# A nanobody against a Rieske domain protein

A lone histidine sits among valines and arginines on the strands of this site. The target is a Rieske domain-containing protein from Intrasporangiaceae, possibly just one domain of it, and the binder is a nanobody, numbered sequentially rather than by an antibody scheme.

Target: MASARVASARVAPDLVALCGLKHVPTRHGAAITVAGVPLALFRAGDRVWAVEDRNPYTGCGVAGGRMSRVGRTPVVVSPMYHLVFDLRTGACLNAVGLPQQRLRTVPVEVVADVVHIDVTALRADRAVAVGVSA

Starting nanobody: QVQLQESGGGLVQPGGSLRLSCAASGSSRPIDIMGWYRQVPGKERELVATIFLDGDALFADSARGRFTISRGNAKNTVYLQMNNLKPEDTAVYYCWSQGEEPNTGATWGQGTQVTVSS

The predicted pose of the binder on its target:
């Protein structure tokens, strides 16, 4: 059967345009829903990061969090408990005494000052394509 | 690498004020994120406030309106001004910092006792 060979190949990304770069704030995130998945976008200069808008520890949104940095690493400080999440990896950098949980990251690309997201990554984490959210 | 030293705790009457200080050393540059937690014996540490390098601040609900947080001129000292103190503010107050790089993790001070009692 050929299905095992197909299962090992990466599906090419489906980039979907979301918004102009200028619409992503630089101090807090912007909330947006894409294919039924709530996302938060964060910006520093020409760079944008996308994460699922769900704090893995509380279930609350992170789009209202304060964007900052640790060294050169972009982070968001959550509105509740001020947890510091690395926007590239989703790691919580100050989860002392808590189990490690990750903020889910989603690949993003800025092309000609327009923010694009890889919806293949969203679909791969959801069990079905149509009619099911997160 | 980063070391934190708290000071300014003590005994104060309800309605009084205290100013806590946290001095960071061992950093090659100003620390991006610092803040305060507090702990009552037998309870989990509770968030109080977080301050960013630009002076912007976030507060827990229990602190909002009564506490302010600021940085010193060199930006590696953080102050917590606590006003209108209540007996429920009695705790050990810990300074924390996110360190210089993500892989260094958070650093905590030794703590300073604040007691609000008539």
């Amino acid at each position: 059967m050929a299905s095992a060979r197909v299962a090992s190949a990466r599906v090419a990304p489906d980039l979907v345009a979301l918004c102009g770069l200028k619409h992503v704030p630089t101090r807090h995130g912007a909330a947006i829903t894409v294919a039924g998945v709530p996302l938060a976008l964060f910006r520093a200069g020409d760079r944008v990061w996308a994460v699922e808008d769900r704090n893995p520890y509380t279930g609350c949104g992170v789009a209202g969090g304060r964007m900052s940095r640790v060294g050169r690493t972009p982070v968001v400080v959550s509105p509740m408990y001020h947890l510091v999440f690395d926007l590239r990896t989703g790691a919580c950098l100050n989860a002392v005494g808590l189990p490690q949980q990750r903020l889910r990251t989603v690949p993003v690309e800025v092309v000609a000052d327009v923010v694009h997201i890889d919806v293949t990554a969203l679909r791969a984490d959801r069990a079905v394509a149509v009619g099911v959210s997160a | 690498q980063v070391q934190l030293q708290e000071s300014g705790g003590g005994l104060v009457q309800p309605g009084g004020s205290l100013r806590l200080s946290c001095a960071a050393s061992g950093s090659s540059r100003p620390i991006d994120i610092m803040g305060w937690y507090r702990q009552v014996p037998g309870k989990e540490r509770e968030l109080v406030a977080t301050i960013f390098l630009d002076g912007d601040a976030l507060f827990a609900d229990s602190a909002r309106g009564r506490f302010t947080i600021s940085r010193g001129n060199a930006k590696n000292t953080v102050y917590l001004q606590m006003n209108n103190l209540k007996p429920e503010d009695t705790a050990v107050y810990y300074c924390w910092s996110q360190g210089e790089e993500p892989n260094t993790g958070a650093t905590w001070g030794q703590g300073t006792q604040v007691t609000v009692s008539s």

Every structure and outcome here comes from computation, with nothing measured in an assay. Each trial makes swaps in the reference, meaning the best design so far. Swapped residues are always the binder's, and the partners they touch are the target's.

## CDR2 and CDR3 against the strands

Phe52 in CDR2 rests against the target's Arg66, Ser68 and Val77, while Gly105 in CDR3 grazes Leu93. Is F52W/G105P predicted to make this a better binder? No, a far worse one. The variant cannot be placed on the target with confidence. Tryptophan may be too bulky, or proline may distort the loop, but the two are not separated.

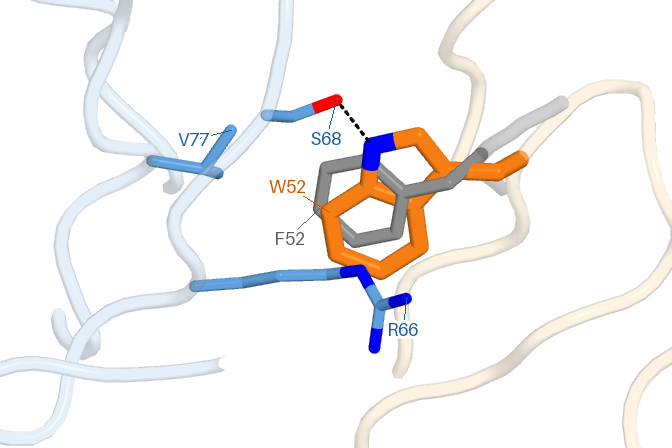
F52W beside Arg66, Ser68 and Val77, with the old side chain gray, the new one orange and the target's residues blue. The close-ups each come from a single predicted structure, whose polar contacts are dashed; the description keeps to bonds found in a majority of the models.

Leu58 in CDR2 touches Arg66, Val77 and His82, and Thr104 in CDR3 has no lasting partner. Would you expect L58M/T104L to destabilise the complex? No, it is likely stabilised, and this variant becomes the reference. Met58 keeps Val77 and His82. Leu104 reaches Thr73 and Leu93, which the binder's Pro102 gives up, and the binder's Glu101 gains a hydrogen bond to Thr73. The added hydrophobic cover from leucine is a plausible cause, though either swap could contribute.

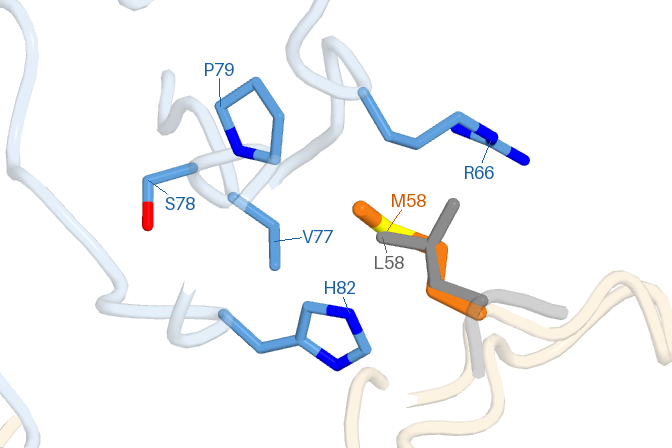
L58M near target Arg66, Val77 and His82.

Phe52 still spans Arg66, Ser68 and Val77. What does F52I do to the predicted strength of the complex? It weakens it greatly. Ile52 keeps only Val77, and the binder settles differently: its Leu47 leaves Tyr81 and His82, and its Thr50 loses a hydrogen bond to His82. Isoleucine branches right beside the backbone, a shape that may fit poorly here.

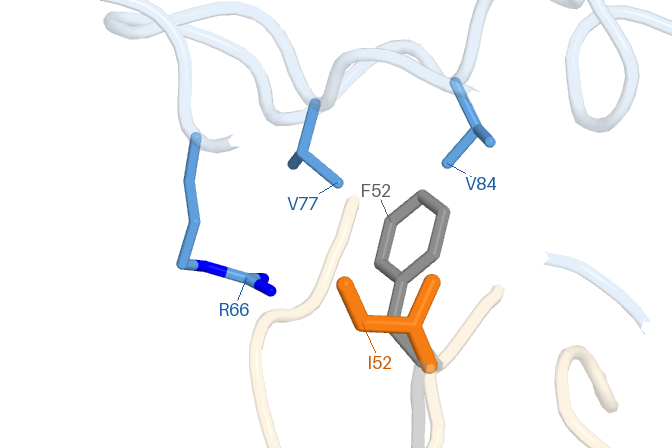
F52I with target Arg66, Val77 and Val84, the old binder laid onto the new pose.

In CDR3, Glu101 lies against Arg72 and hydrogen-bonds to Thr73 and to the backbone of both, while Leu104 covers Thr73 and Leu93. Does E101L/L104I represent a predicted improvement in binding? No, a regression. Neither new residue keeps a dependable contact. Leucine cannot make glutamate's side-chain hydrogen bonds, and isoleucine may lack the reach needed at 104, so both are suspects.

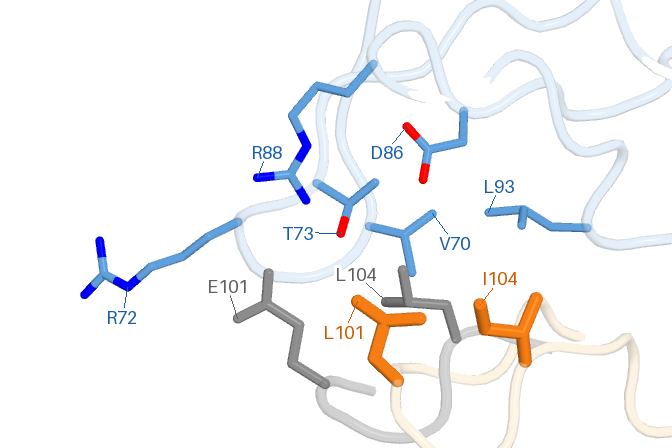
E101L/L104I near target Arg72, Thr73 and Leu93.

Thr50 in CDR2 touches and hydrogen-bonds to His82, Phe52 lies by Arg66, Ser68 and Val77, and Gly99 in CDR3 skims Val70. True or false: T50I/F52I/G99T is predicted to outperform the reference. False, it falls far short, with no trustworthy placement. F52I is already damaging alone, so little can be concluded about the other swaps.

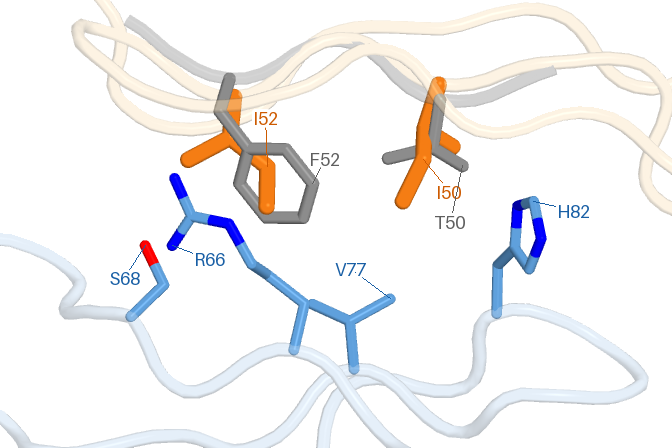
T50I/F52I near target Arg66, Ser68, Val77 and His82, the variant laid onto the earlier pose.

Phe52 has the same partners, and Glu101 holds the loop at Arg72 and Thr73. Is F52L/E101R expected to give a better binder? No, a much worse one, whose position on the target is uncertain. A positive charge facing Arg72 could be repelled, but this pair cannot show which swap is responsible.

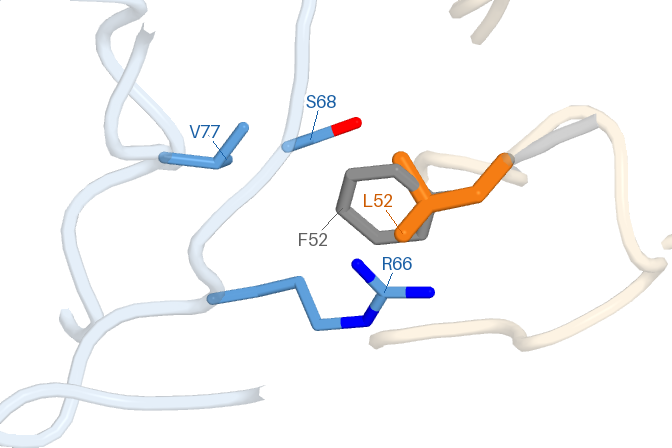
F52L by target Arg66, Ser68 and Val77, the variant laid onto the earlier pose.

## The polar contacts

Asp32 in CDR1 touches Val70 and hydrogen-bonds to the Gly71 backbone. Phe59 in CDR2 brushes His82, and Ala106 in CDR3 meets Asn94 and makes a backbone hydrogen bond with Leu93. Would you expect D32E/F59W/A106I to destabilise the complex? Yes, it is likely destabilised, and severely. Glu32 touches Arg69 but loses Val70 and Gly71, while Trp59 still only brushes His82. Ile106 adds Val96 but drops the Leu93 bond. The lost backbone hydrogen bonds may outweigh the new packing.

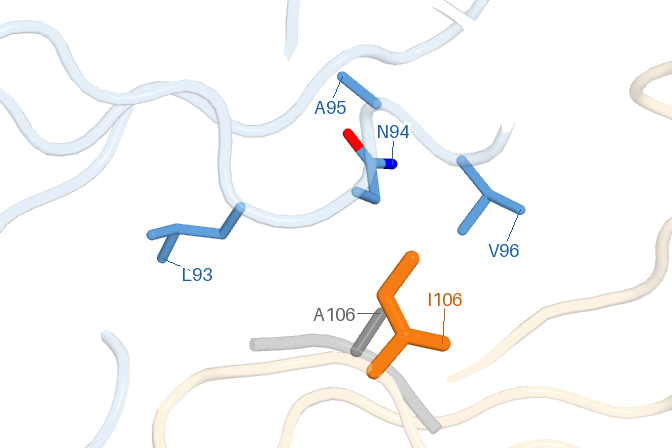
A106I beside target Leu93, Asn94 and Val96.

Asp54 in CDR2 forms a salt bridge with Arg66, which Phe52 also touches, and Gly99 sits lightly by Val70. What does F52I/D54N/G99I do to the modelled strength of the complex? It weakens it sharply, leaving no reliable binding arrangement. Neutral asparagine cannot form a salt bridge, but F52I could account for the result by itself.

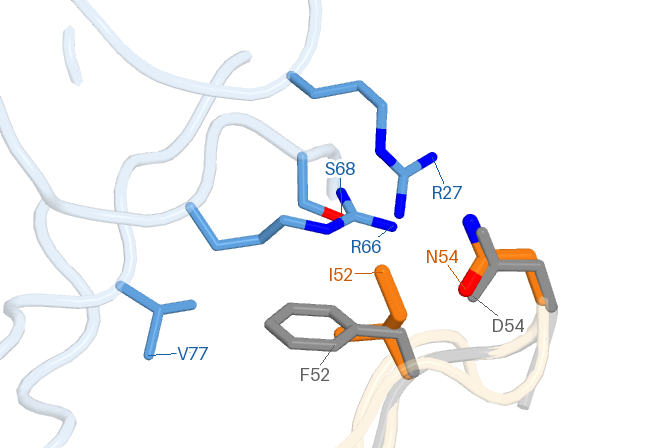
F52I/D54N near target Arg27, Arg66, Ser68 and Val77, the variant laid onto the earlier pose.

Thr50 offers His82 both a hydrogen bond and a small packing surface. Does T50I represent a predicted improvement in binding? No, a large regression, and the variant finds no convincing position. Isoleucine keeps threonine's branching but has no hydroxyl, which suggests that this spot needs a hydrogen-bonding group.

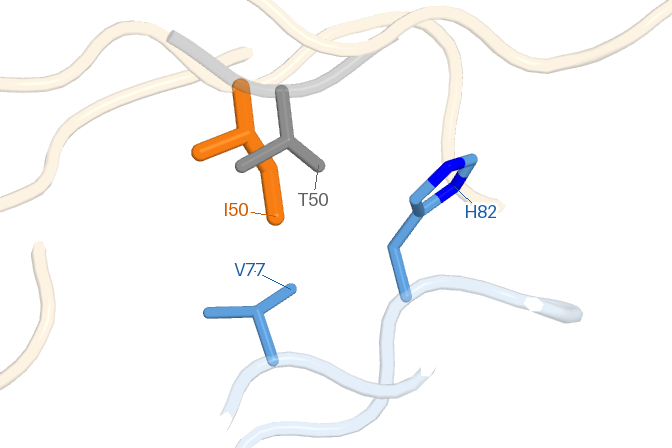
T50I next to target Val77 and His82.

## The surface around target Val70

Gln98 in CDR3 lies over Val70 and Val84, Gly99 grazes Val70, and Phe52 covers Arg66, Ser68 and Val77. True or false: F52L/Q98L/G99S is predicted to outperform the reference. True, and it becomes the new reference. Leu98 adds Leu93 to the valines, Ser99 remains peripheral, and Leu52 keeps only Arg66. Elsewhere, the binder's Asp32 gains a salt bridge to Arg69 and its Phe59 backbone bonds to His82, although Glu101 and Ala106 lose some contacts.

A nonpolar side chain on a nonpolar patch makes Q98L the likeliest contributor, though it is not isolated. Leucine can evidently be tolerated at 52, which points suspicion at E101R in the earlier pair.

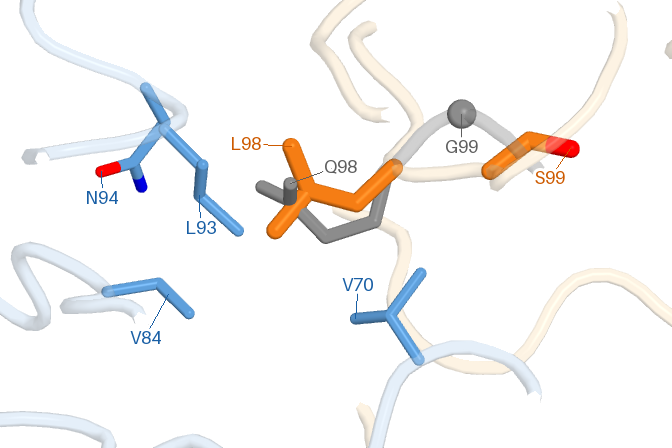
Q98L/G99S near target Val70, Val84 and Leu93.

Leu104 now touches Val70, Thr73 and Leu93. Is L104G predicted to make a better binder? No, a worse one. Glycine holds none of these partners, and the binder also loses its Asp54 salt bridge to Arg66 and its Phe59 bond to His82. This lone swap supports the idea that leucine's bulk usefully covers the patch, though glycine may also loosen the loop.

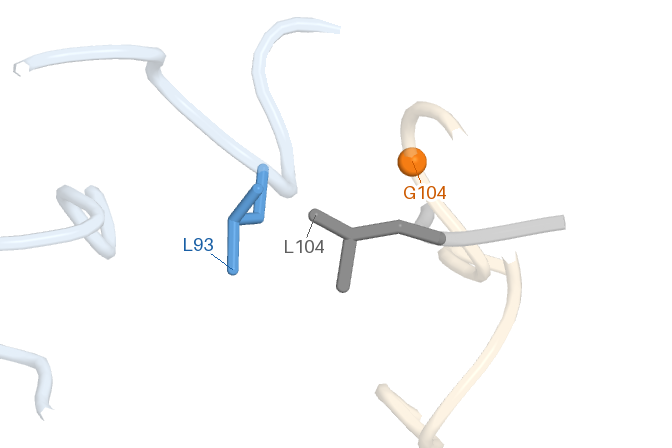
L104G by target Leu93, the old binder laid onto the new pose.

Asp32 pairs with Arg69, touches Val70 and hydrogen-bonds to the Gly71 backbone. Would you expect D32I to destabilise the complex? Yes, it is likely destabilised by a wide margin. Ile32 only skims Ser68, Arg69 and Val70, the binder moves, and its Asp56 loses a salt bridge to Arg27. Together with the glutamate variant, this suggests that both aspartate's charge and its short reach suit the spot.

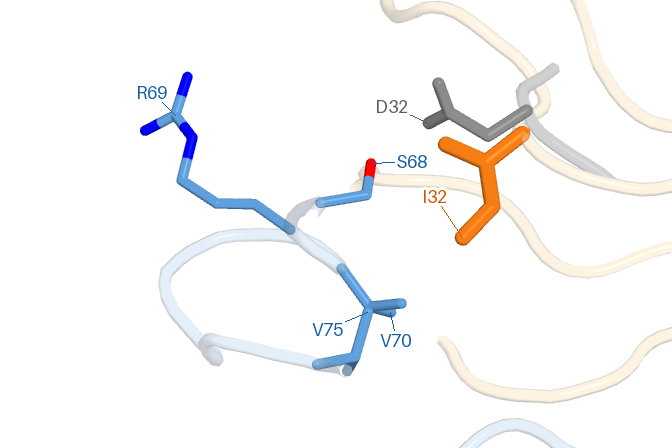
D32I near target Ser68, Arg69 and Val70, the old binder laid onto the new pose.

## Target His82 and Thr73

Leu52 touches Arg66, and the Phe59 backbone hydrogen-bonds to His82. What does L52F/F59H do to the predicted strength of the complex? Nothing notable, so the reference stays. Phe52 regains Ser68 and Val77, while His59 makes only glancing contact with His82. Gain and loss may cancel, or neither may matter much.

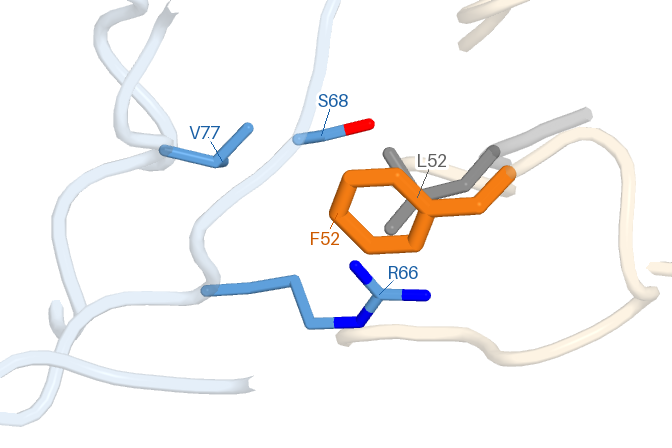
L52F against target Arg66, Ser68 and Val77.

Thr50 still touches His82 and hydrogen-bonds to it. Does T50Y represent a predicted improvement in binding? Yes, an improvement, and it is carried forward. Tyr50 bonds to the His82 backbone and lies against both His82 and Val84. In the binder's framework, Tyr37 gains a hydrogen bond to Asn94 and Glu44 reaches Gly97. Unlike isoleucine, tyrosine retains a hydroxyl, and its ring probably helps by covering more surface.

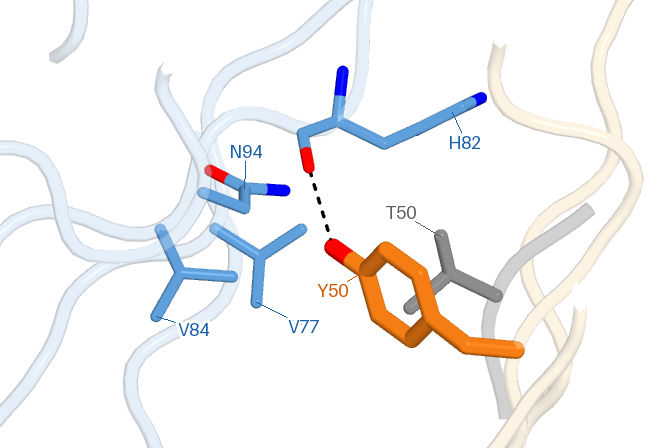
T50Y among target Val77, His82, Val84 and Asn94.

Leu53 in CDR2 brushes Arg69, and Leu104 covers Val70, Thr73 and Leu93. True or false: L53T/L104R is predicted to outperform the reference. False, it underperforms. Thr53 has no lasting partner. Arg104 gains a salt bridge to Asp86 and a hydrogen bond to Thr73, but leucine's packing disappears, as do the bonds from the binder's Glu100 to Thr73. The new polar contacts seem not to repay those losses, although L53T may share the blame.

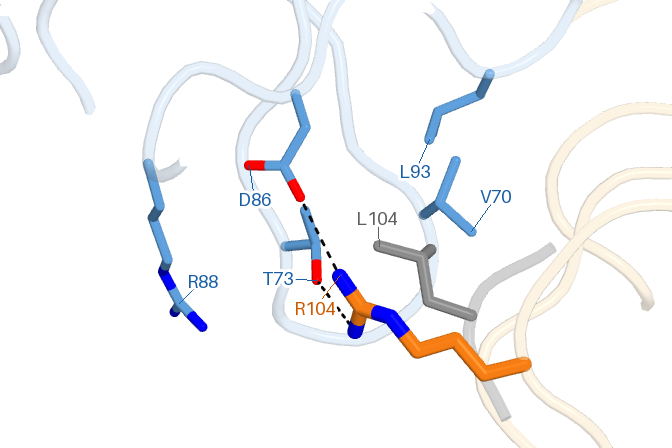
L104R near target Val70, Thr73, Asp86 and Leu93.

## The whole interface

The best design carries T50Y/F52L/L58M/Q98L/G99S/T104L. Its modelled interface is confident, and it is predicted to bind far better than the starting nanobody.

Final nanobody: QVQLQESGGGLVQPGGSLRLSCAASGSSRPIDIMGWYRQVPGKERELVAYILLDGDAMFADSARGRFTISRGNAKNTVYLQMNNLKPEDTAVYYCWSLSEEPNLGATWGQGTQVTVSS

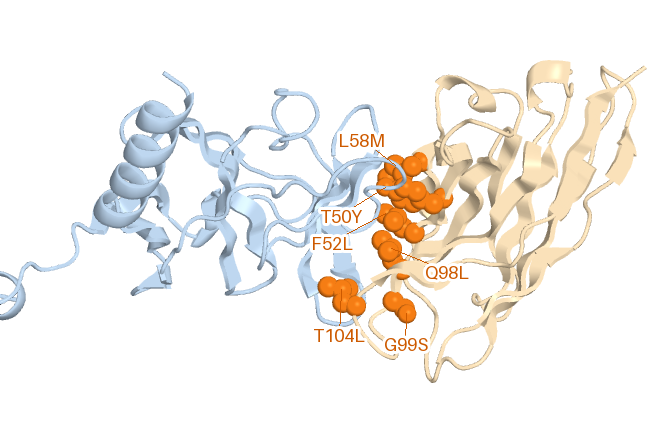
The final complex, with the target pale blue, the binder pale orange and the side chains that differ from the start as orange spheres.

The predictions favor hydrophobic cover for the target's Val70, Val84 and Leu93, supplied by leucines at binder positions 98 and 104. At 50 they favor a side chain that can hydrogen-bond to target His82, with tyrosine the best of those tried and Met58 packing alongside. Binder position 52, facing Arg66, accepts leucine or phenylalanine.

Around this core, the favored designs meet the target's arginines with acids: Asp32 at Arg69, Asp54 at Arg66, and Asp56 at Arg27 and Arg66. Of these, only Asp32 is tested alone. A CDR3 glutamate, Glu100 in the final design, holds the target's Arg72 and Thr73 through hydrogen bonds.

The predictions disfavor isoleucine at binder positions 32, 50 and 52, and glycine at 104. Less certainly, because other swaps come with them, they also argue against lengthening Asp32, replacing Glu101 with leucine or arginine, and trading Leu104 for isoleucine or arginine.